Q: The target is a bacterial SnoaL-like domain-containing protein: MAAKEVIMAYVEALGKGDVPTAFSYFSEEVQWHQPGNNQFSGLKKGADEIGKMISSMMEVSKGTFALTPNGNLMGNGNLVAMPLRFSGTIDDRKMDMSGIDLFQVEAGKITEIWLFSEDQEAEDTFWGK

The starting antibody Fv is: VH: QVQLQESGPGLVKPSETLSLTCTVSGFNVGKANWHWVRQAPGKGLEWLGVIFSNGGTNYNTPFTSRLTISVDTSKNQFSLKLSSVTAADTAVYYCARSLGLGIRHWGQGTLVTVSS VL: EIVLTQSPDFQSVTPKEKVTITCRASQSVLSFLHWYQQKPDQSPKLLIKHADELVSGIPSRFSGSGSGTDFTLTINSLEAEDAATYYCQQSFGTPYTFGQGTKLEIK

Folding the sequences together gives this model.
């Protein structure tokens, strides 16, 4: 399965809330890199840590955190870039910015993900420490 | 504080449609995952389905042809419709919310009896 | 469908004792397993999320452990108010499923 097809299937499953199907595209040793210097920044190893991070973001934002595709997937070999937009509100702090998820796909599985945030300082302030 | 309250008829005739509404206060219904769970008298909890914050739904397999869960953002409510009921659908019905891990907020539950 | 099997179905227990309830999943749910308490005529109450995370406001005598297929809820010093039915629930796969329940009664 081509890398873009893997990511399209992953995104489609997430859009339906089908977490088992979405997480089935992760390799066992998947690595997720959250950028910046905030409470969520750093390396997440495996589906459990990734799922916990996303759930914590939803809890901290009281359900306002949203992340949506914002453009076509762009492929280069086994790498896929997904433009996205993410937003949220924590008390009186607001975040609304563009970003990119870069996916590495090997043997039909997502092995590594990097988020790039348009305004890292704003994201760090939003999430806090 | 988030509060959930079920409302609807307590008695439904066989073959008719069971219709329940959950009124949400203290939280925007469009910003969470909303569940229906039921419990037949003396039995365990049975998950019926969820509507996710993005509008997607997922229903437990036995109910896929009979169950509809929907959201009304103007009234801050979500609802359950279960068609073609039988006596086996007699239960206490709970509405509930999750944001991430686990179902943390539950309504008080409402008993629905299916009887002619 | 992921089946959750709890053990025991029923247990009569003495106050102050340690109580252990197990939940076994028919396939791995990673750590997406949660524990609930339900008292008669009440709604379920979330105790433990994500296998081992104690929910805010729940007494520290409750704890959870496990990952994959085998999970345990522990009550370290049972109190009379802990008489209830306990359920595990997985959120790894749809349909989400509950265990059949474990009823604890006080001797």
């Amino acid at each position: 399965m081509a890398a873009k097809e893997v990511i399209m299937a992953y995104v489609e499953a997430l859009g339906k809330g089908d977490v088992p199907t979405a997480f089935s595209y992760f390799s066992e040793e998947v690595q997720w890199h959250q950028p910046g210097n905030n409470q969520f920044s750093g390396l997440k190893k495996g589906a459990d840590e990734i799922g916990k991070m996303i759930s914590s973001m939803m809890e901290v934002s009281k359900g306002t955190f949203a992340l949506t595709p914002n453009g076509n997937l762009m492929g280069n070999g086994n790498l896929v870039a997904m433009p996205l937009r993410f937003s949220g509100t924590i008390d009186d702090r607001k975040m609304d910015m563009s970003g990119i998820d870069l996916f590495q796909v090997e043997a039909g599985k997502i092995t590594e993900i990097w988020l790039f945030s348009e305004d890292q300082e704003a994201e760090d302030t939003f999430w806090g420490k | 504080q988030v509060q959930l309250q079920e409302s609807g008829p307590g008695l439904v005739k066989p073959s008719e449609t069971l219709s329940l509404t959950c009124t949400v206060s203290g939280f925007n219904v469009g910003k969470a995952n909303w569940h229906w769970v039921r419990q037949a008298p003396g039995k365990g909890l049975e998950w019926l389905g969820v509507i996710f914050s993005n509008g997607g739904t997922n229903y437990n397999t036995p109910f896929t042809s009979r169950l509809t869960i929907s959201v009304d953002t103007s009234k801050n409510q979500f609802s359950l419709k279960l068609s073609s009921v039988t006596a086996a659908d007699t239960a206490v019905y709970y509405c509930a919310r999750s944001l991430g891990l686990g179902i943390r907020h539950w309504g008080q539950g409402t008993l629905v009896t299916v009887s002619s | 469908e992921i089946v959750l099997t709890q053990s025991p179905d029923f247990q009569s227990v003495t106050p102050k004792e340690k109580v252990t309830i197990t939940c076994r999943a028919s396939q791995s749910v990673l750590s997406f397993l949660h524990w609930y308490q339900q008292k008669p005529d009440q709604s379920p109450k979330l105790l433990i999320k994500h296998a081992d995370e104690l929910v805010s406001g729940i007494p520290s005598r409750f704890s959870g452990s496990g990952s994959g297929t085998d999970f345990t809820l522990t009550i370290n010093s049972l109190e009379a108010e802990d008489a209830a039915t306990y359920y595990c629930q997985q959120s790894f796969g749809t349909p989400y499923t509950f265990g059949q329940g474990t009823k604890l009664e006080i001797k």

A: None of these binders has been made or assayed; all structures and binding outcomes are computed predictions.

Q: With each chain numbered sequentially, is VH p.Phe27Ile + VL p.Glu53Tyr + VL p.Gly93Thr an upgrade or a downgrade for binding?

A: A predicted downgrade, so the starting design remains the template, the best so far. There, VH Phe27 rests against target Lys62, VL Glu53 forms a salt bridge with target Lys52, and VL Gly93 grazes target Pro20. The candidate cannot be placed reliably, and no single substitution can be blamed.

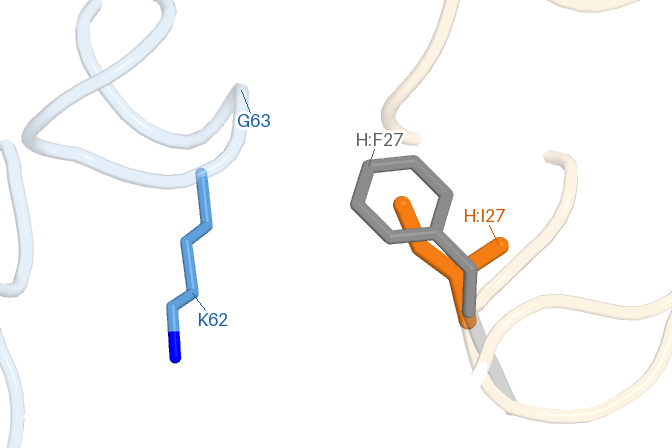
VH p.Phe27Ile is overlaid on the template's pose near target Lys62 and Gly63, with the old side chain gray, the new one orange and target residues blue. These views use one predicted model apiece and draw its polar contacts as dashes; some don't hold up in repeat predictions, and the text doesn't count them.

Q: Would you label VH p.Lys31Asn a gain, a loss or neutral?

A: A predicted gain, and it becomes the template. Both side chains lie against target Gly63, but VH Leu99 now packs against target Met58, and VL Glu53 against target Lys52. Removing a positive charge near target Lys62 may help.

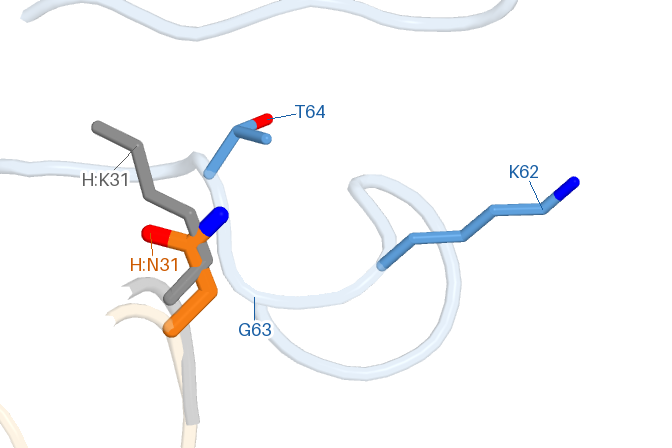
VH p.Lys31Asn is shown with target Lys62, Gly63 and Thr64.

Q: Should I expect VH p.Phe27Glu to boost binding?

A: No, expect little change, and the template stays. The ring leans on target Lys62, whereas glutamate hardly reaches it. Attraction between opposite charges might offset the lost packing, though no salt bridge appears.

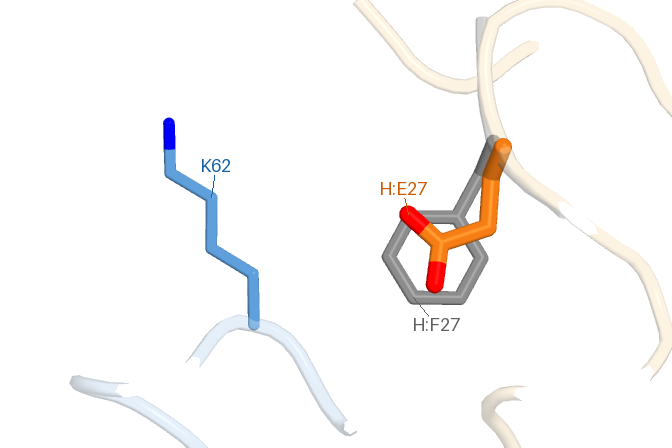
VH p.Phe27Glu is shown with target Lys62.

Q: Is VL p.Phe32Tyr an upgrade or a downgrade?

A: A computed downgrade, so it is dropped. In CDR-L1, Phe32 sits against target Phe23 and Gly51. An added hydroxyl may suit this nonpolar patch poorly, but the candidate has no dependable pose to confirm that.

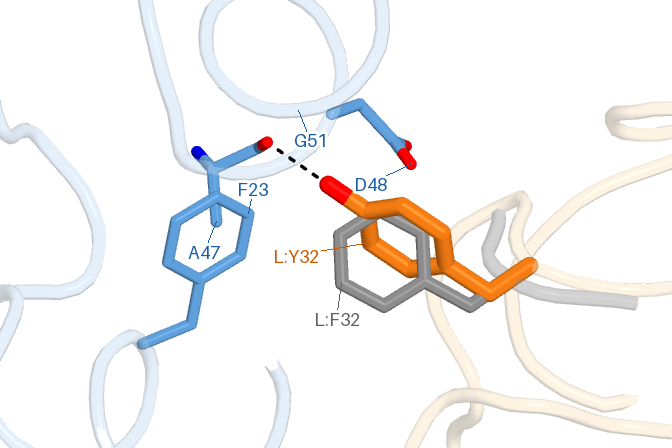
VL p.Phe32Tyr is shown with target Phe23, Ala47, Asp48 and Gly51.

Q: Gain, loss or neutral for VL p.Glu53Arg?

A: A large predicted loss, and glutamate stays. In CDR-L2, Glu53 both packs against target Lys52 and pairs with its charge. Arginine would bring like charges together, a plausible cause, although the candidate's placement is uncertain.

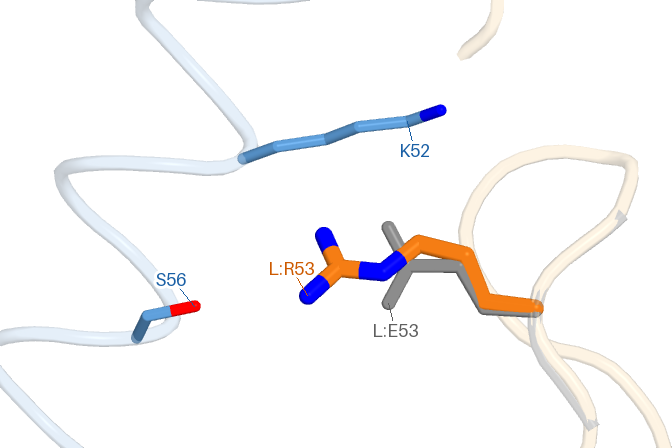
VL p.Glu53Arg is overlaid on the template's pose near target Lys52 and Ser56.

Q: Is a boost likely from VH p.Phe27Tyr + VL p.Leu30Val?

A: No, expect a steep decline; neither is kept. In the template, VH Phe27 contacts target Lys62, and VL Leu30 brushes target Ala47 and Asp48. The candidate adds a hydroxyl to one and shortens the other, but without a trustworthy pose, contacts cannot explain the drop.

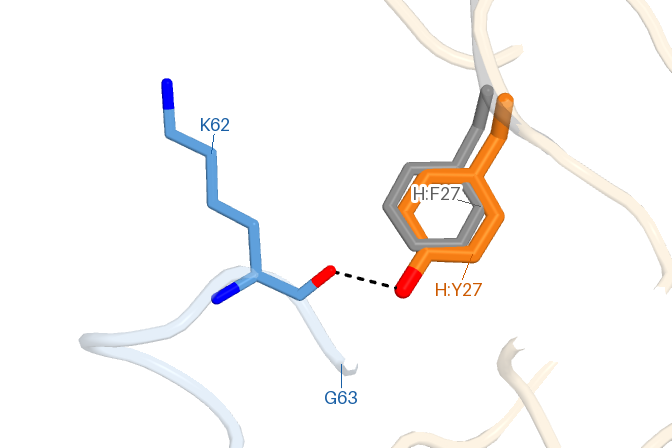
VH p.Phe27Tyr is shown with target Lys62 and Gly63.

Q: Does VL p.Ser91Ile upgrade or downgrade binding?

A: Neither; it is a predicted sideways move and is not adopted. Serine skims target Pro20, while isoleucine makes no lasting target contact. Elsewhere, the VH Leu101 backbone gains a hydrogen bond to target Ser55, and VH Arg104 a salt bridge with target Glu59, so extra contacts need not mean a better design.

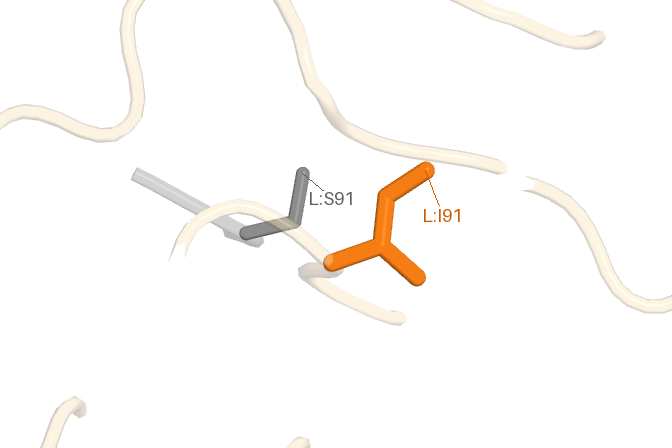
VL p.Ser91Ile is shown with no target residue close enough to draw.

Q: How would you label VH p.Asn31Phe + VL p.Phe92Tyr?

A: A predicted gain, and both enter the template. VH Phe31 extends the contact with target Gly63 to Thr64. VL Tyr92 settles against target Val19, Pro20 and Phe23, where phenylalanine only grazed Pro20. Broader packing may explain the gain, though neither substitution can be credited alone.

VH Leu101 also reaches target Lys52. In exchange, VH Leu99 leaves target Met58, VL Phe32 leaves target Phe23, and VL Ser31 loses its backbone hydrogen bond to target Asp48.

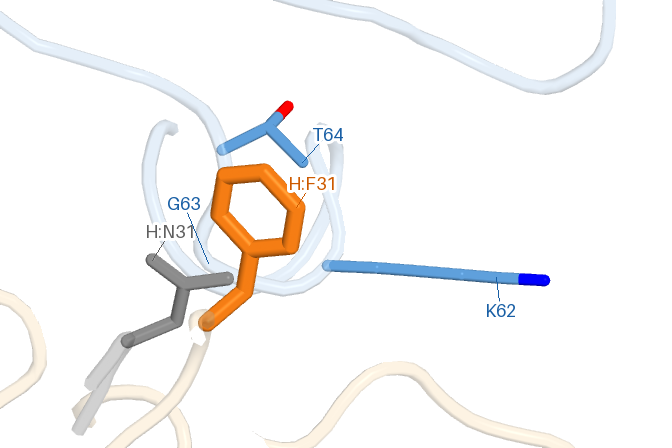
VH p.Asn31Phe is shown with target Lys62, Gly63 and Thr64.

Q: Should I expect VH p.Gly56Tyr to boost binding?

A: Yes, a boost is predicted, and it is carried forward. This CDR-H2 glycine has no stable target contact, whereas tyrosine lies against target Gly15 and Lys16, probably covering unused surface. Two hydrogen bonds also return, from VH Asn54 to the target Gly15 backbone and from the VL Ser31 backbone to target Asp48.

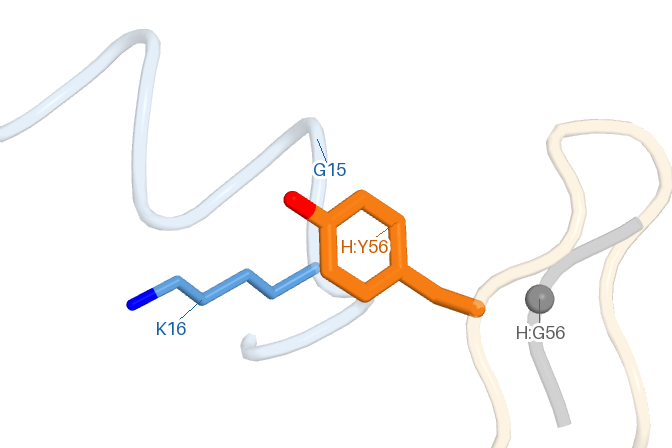
VH p.Gly56Tyr is shown with target Gly15 and Lys16.

Q: Is VH p.Tyr56Ser + VL p.Glu53Asp an upgrade or a downgrade?

A: A large predicted downgrade, leaving the template unchanged. VH Ser56 trades the ring's packing for a hydrogen bond to the target Lys16 backbone. VL Asp53 keeps its charge but loses the salt bridge to target Lys52, presumably because it is one carbon shorter. VH Leu101 also slips off target Lys52 and Glu59, and VL Tyr92 off target Val19. Either substitution, or both, could be responsible.

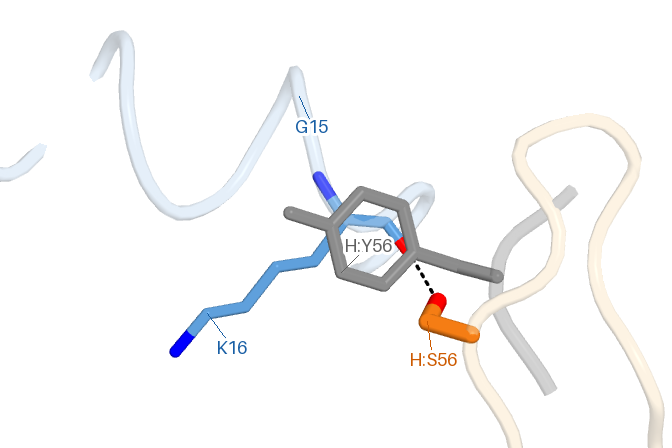
VH p.Tyr56Ser is shown with target Gly15 and Lys16.

Q: Gain, loss or neutral for VH p.Phe52Leu + VH p.Gly102Pro + VL p.Thr94Phe?

A: A computed gain, and all three join the template. VH Leu52 contacts target Lys16 where phenylalanine met Gly17. VL Phe94 now covers target Gly17, and VH Pro102 meets target Glu59, both from positions that had no steady contact. Proline may also stiffen CDR-H3, but the contributions cannot be separated.

VH Leu101 swaps its packing against target Lys52 and Glu59 for a backbone hydrogen bond to target Ser55. VL Ser31 and Phe32 pick up target Lys52 and Phe23, respectively, while VL His50 loses its hydrogen bond to target Asp48.

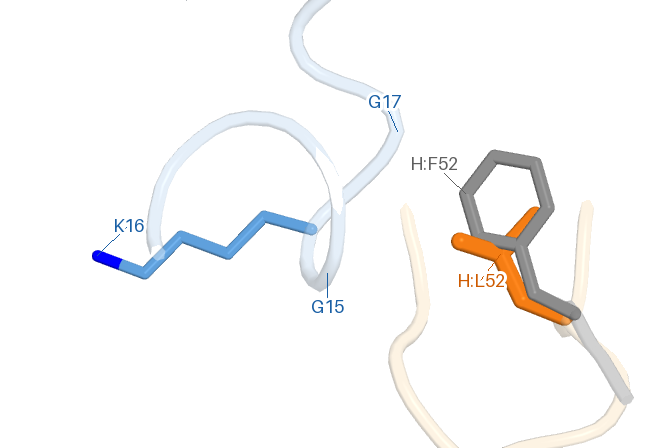
VH p.Phe52Leu is shown with target Gly15, Lys16 and Gly17.

Q: Should I expect a boost from VH p.Phe27Glu + VH p.Tyr56Leu + VL p.Phe32Leu?

A: No, expect a sharp decline, so the template stands. VH Glu27 again gives up most contact with target Lys62. VH Leu56 still touches target Lys16, though VH Leu52 no longer does. VL Leu32 loses the ring's hold on target Phe23, Asp48 and Gly51, and VL Ser31 comes away from target Lys52. The missing VL ring is a likely contributor, but this candidate does not isolate it.

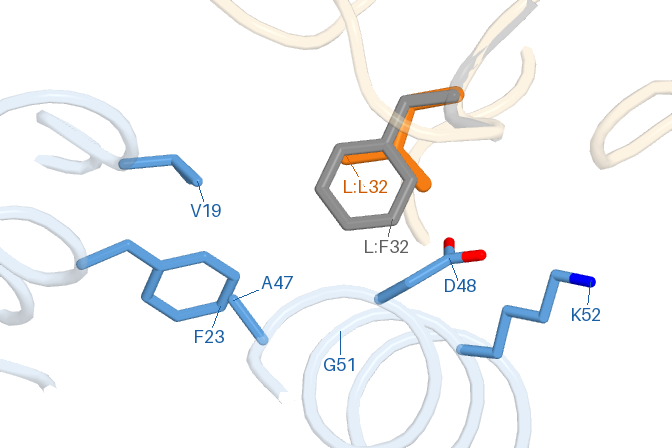
VL p.Phe32Leu is shown with target residues including Phe23, Asp48 and Gly51.

Q: Is VH p.Phe31Arg an upgrade or a downgrade?

A: Neither; predicted binding is about level, and phenylalanine stays. Arginine keeps the contact with target Thr64 but not Gly63. Its long side chain may stand in for the ring, which suggests that charge alone does not explain the earlier gain from replacing lysine.

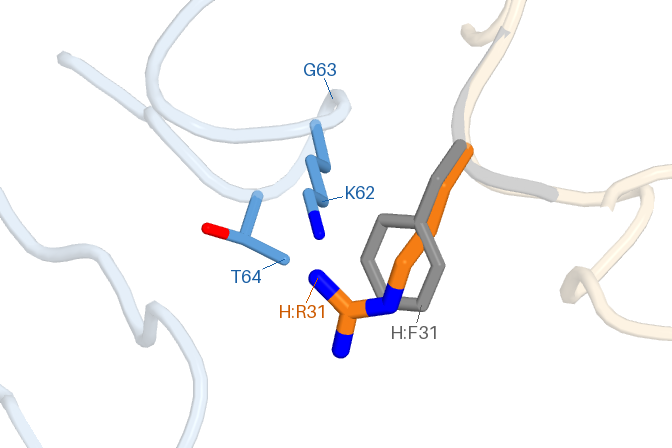
VH p.Phe31Arg is shown with target Lys62, Gly63 and Thr64.

Q: What label fits VH p.Gly100Met + VL p.Phe32Tyr?

A: A large predicted loss, and both are discarded. VH Met100 presses against target Ile54, Ser55 and Met58, where glycine only skimmed the helix, and VH Leu99 regains target Met58. VL Tyr32 keeps target Phe23 and Gly51, loses Asp48 and hydrogen-bonds to the Ala47 backbone.

However, VH Leu101 loses its packing and hydrogen bond with target Ser55, and VH Pro102 leaves target Glu59. Methionine may wedge CDR-H3 away, but the tyrosine is unfavorable alone in an earlier template and may share the blame.

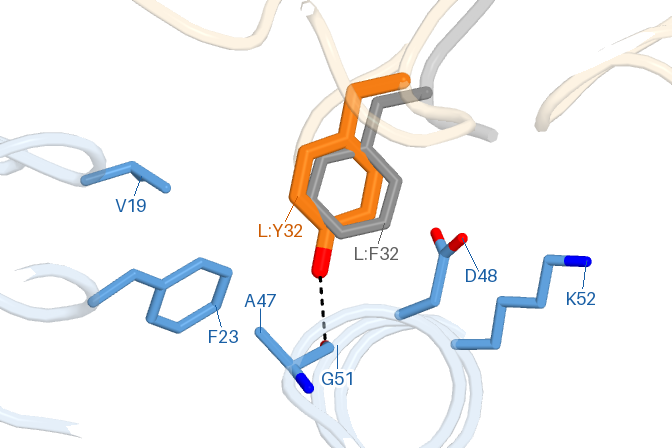
VL p.Phe32Tyr is shown with target residues including Phe23, Ala47 and Gly51.

Q: Which design is best overall?

A: The one carrying VH p.Lys31Phe + VH p.Phe52Leu + VH p.Gly56Tyr + VH p.Gly102Pro + VL p.Phe92Tyr + VL p.Thr94Phe. It is predicted to bind far better than the start, with a confidently modelled interface.

Its sequence is: VH: QVQLQESGPGLVKPSETLSLTCTVSGFNVGFANWHWVRQAPGKGLEWLGVILSNGYTNYNTPFTSRLTISVDTSKNQFSLKLSSVTAADTAVYYCARSLGLPIRHWGQGTLVTVSS VL: EIVLTQSPDFQSVTPKEKVTITCRASQSVLSFLHWYQQKPDQSPKLLIKHADELVSGIPSRFSGSGSGTDFTLTINSLEAEDAATYYCQQSYGFPYTFGQGTKLEIK

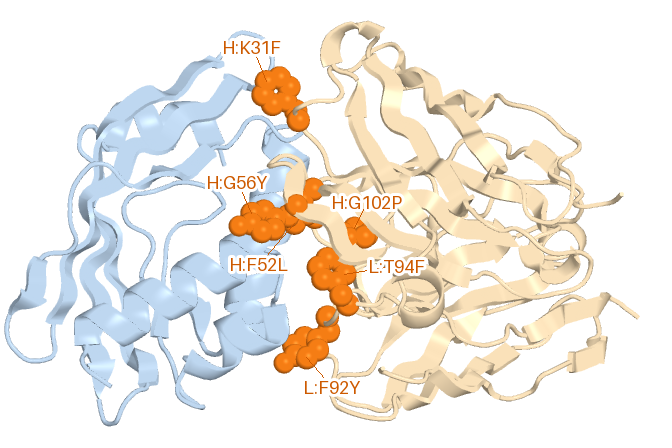
The whole final complex shows the target in pale blue and the binder in pale orange, with side chains that differ from the start as orange spheres.

Q: What does this target want from a binder?

A: The predictions favor broad packing over the target's loops and neighboring helix ends. VH Leu52 and Tyr56 cover target Lys16, VH Asn54 hydrogen-bonds to the target Gly15 backbone, and the rings of VL Tyr92 and Phe94 cover target Val19, Pro20 and Gly17. VH Phe27 and Phe31 cover target Lys62 to Thr64, a more forgiving stretch where glutamate and arginine, respectively, do about as well.

Along the target helix bearing Ser55 and Glu59, they favor nonpolar VH Leu99, Leu101 and Pro102 around a small Gly100, with VL His50 hydrogen-bonding to target Ser55 and VL Lys49 pairing with target Glu59. Near target Phe23 and Asp48, they favor VL Leu30, a hydrogen-bonding Ser31 and a plain phenyl ring at 32. Glutamate is preferred at VL 53, although its bridge to target Lys52 is not among the final model's steady contacts.

They argue against arginine at VL 53 and tyrosine at VL 32. Less certainly, since these substitutions come in combinations, they disfavor shortening VL 30, 32 or 53, removing the ring at VH 56, and adding bulk at VH 100.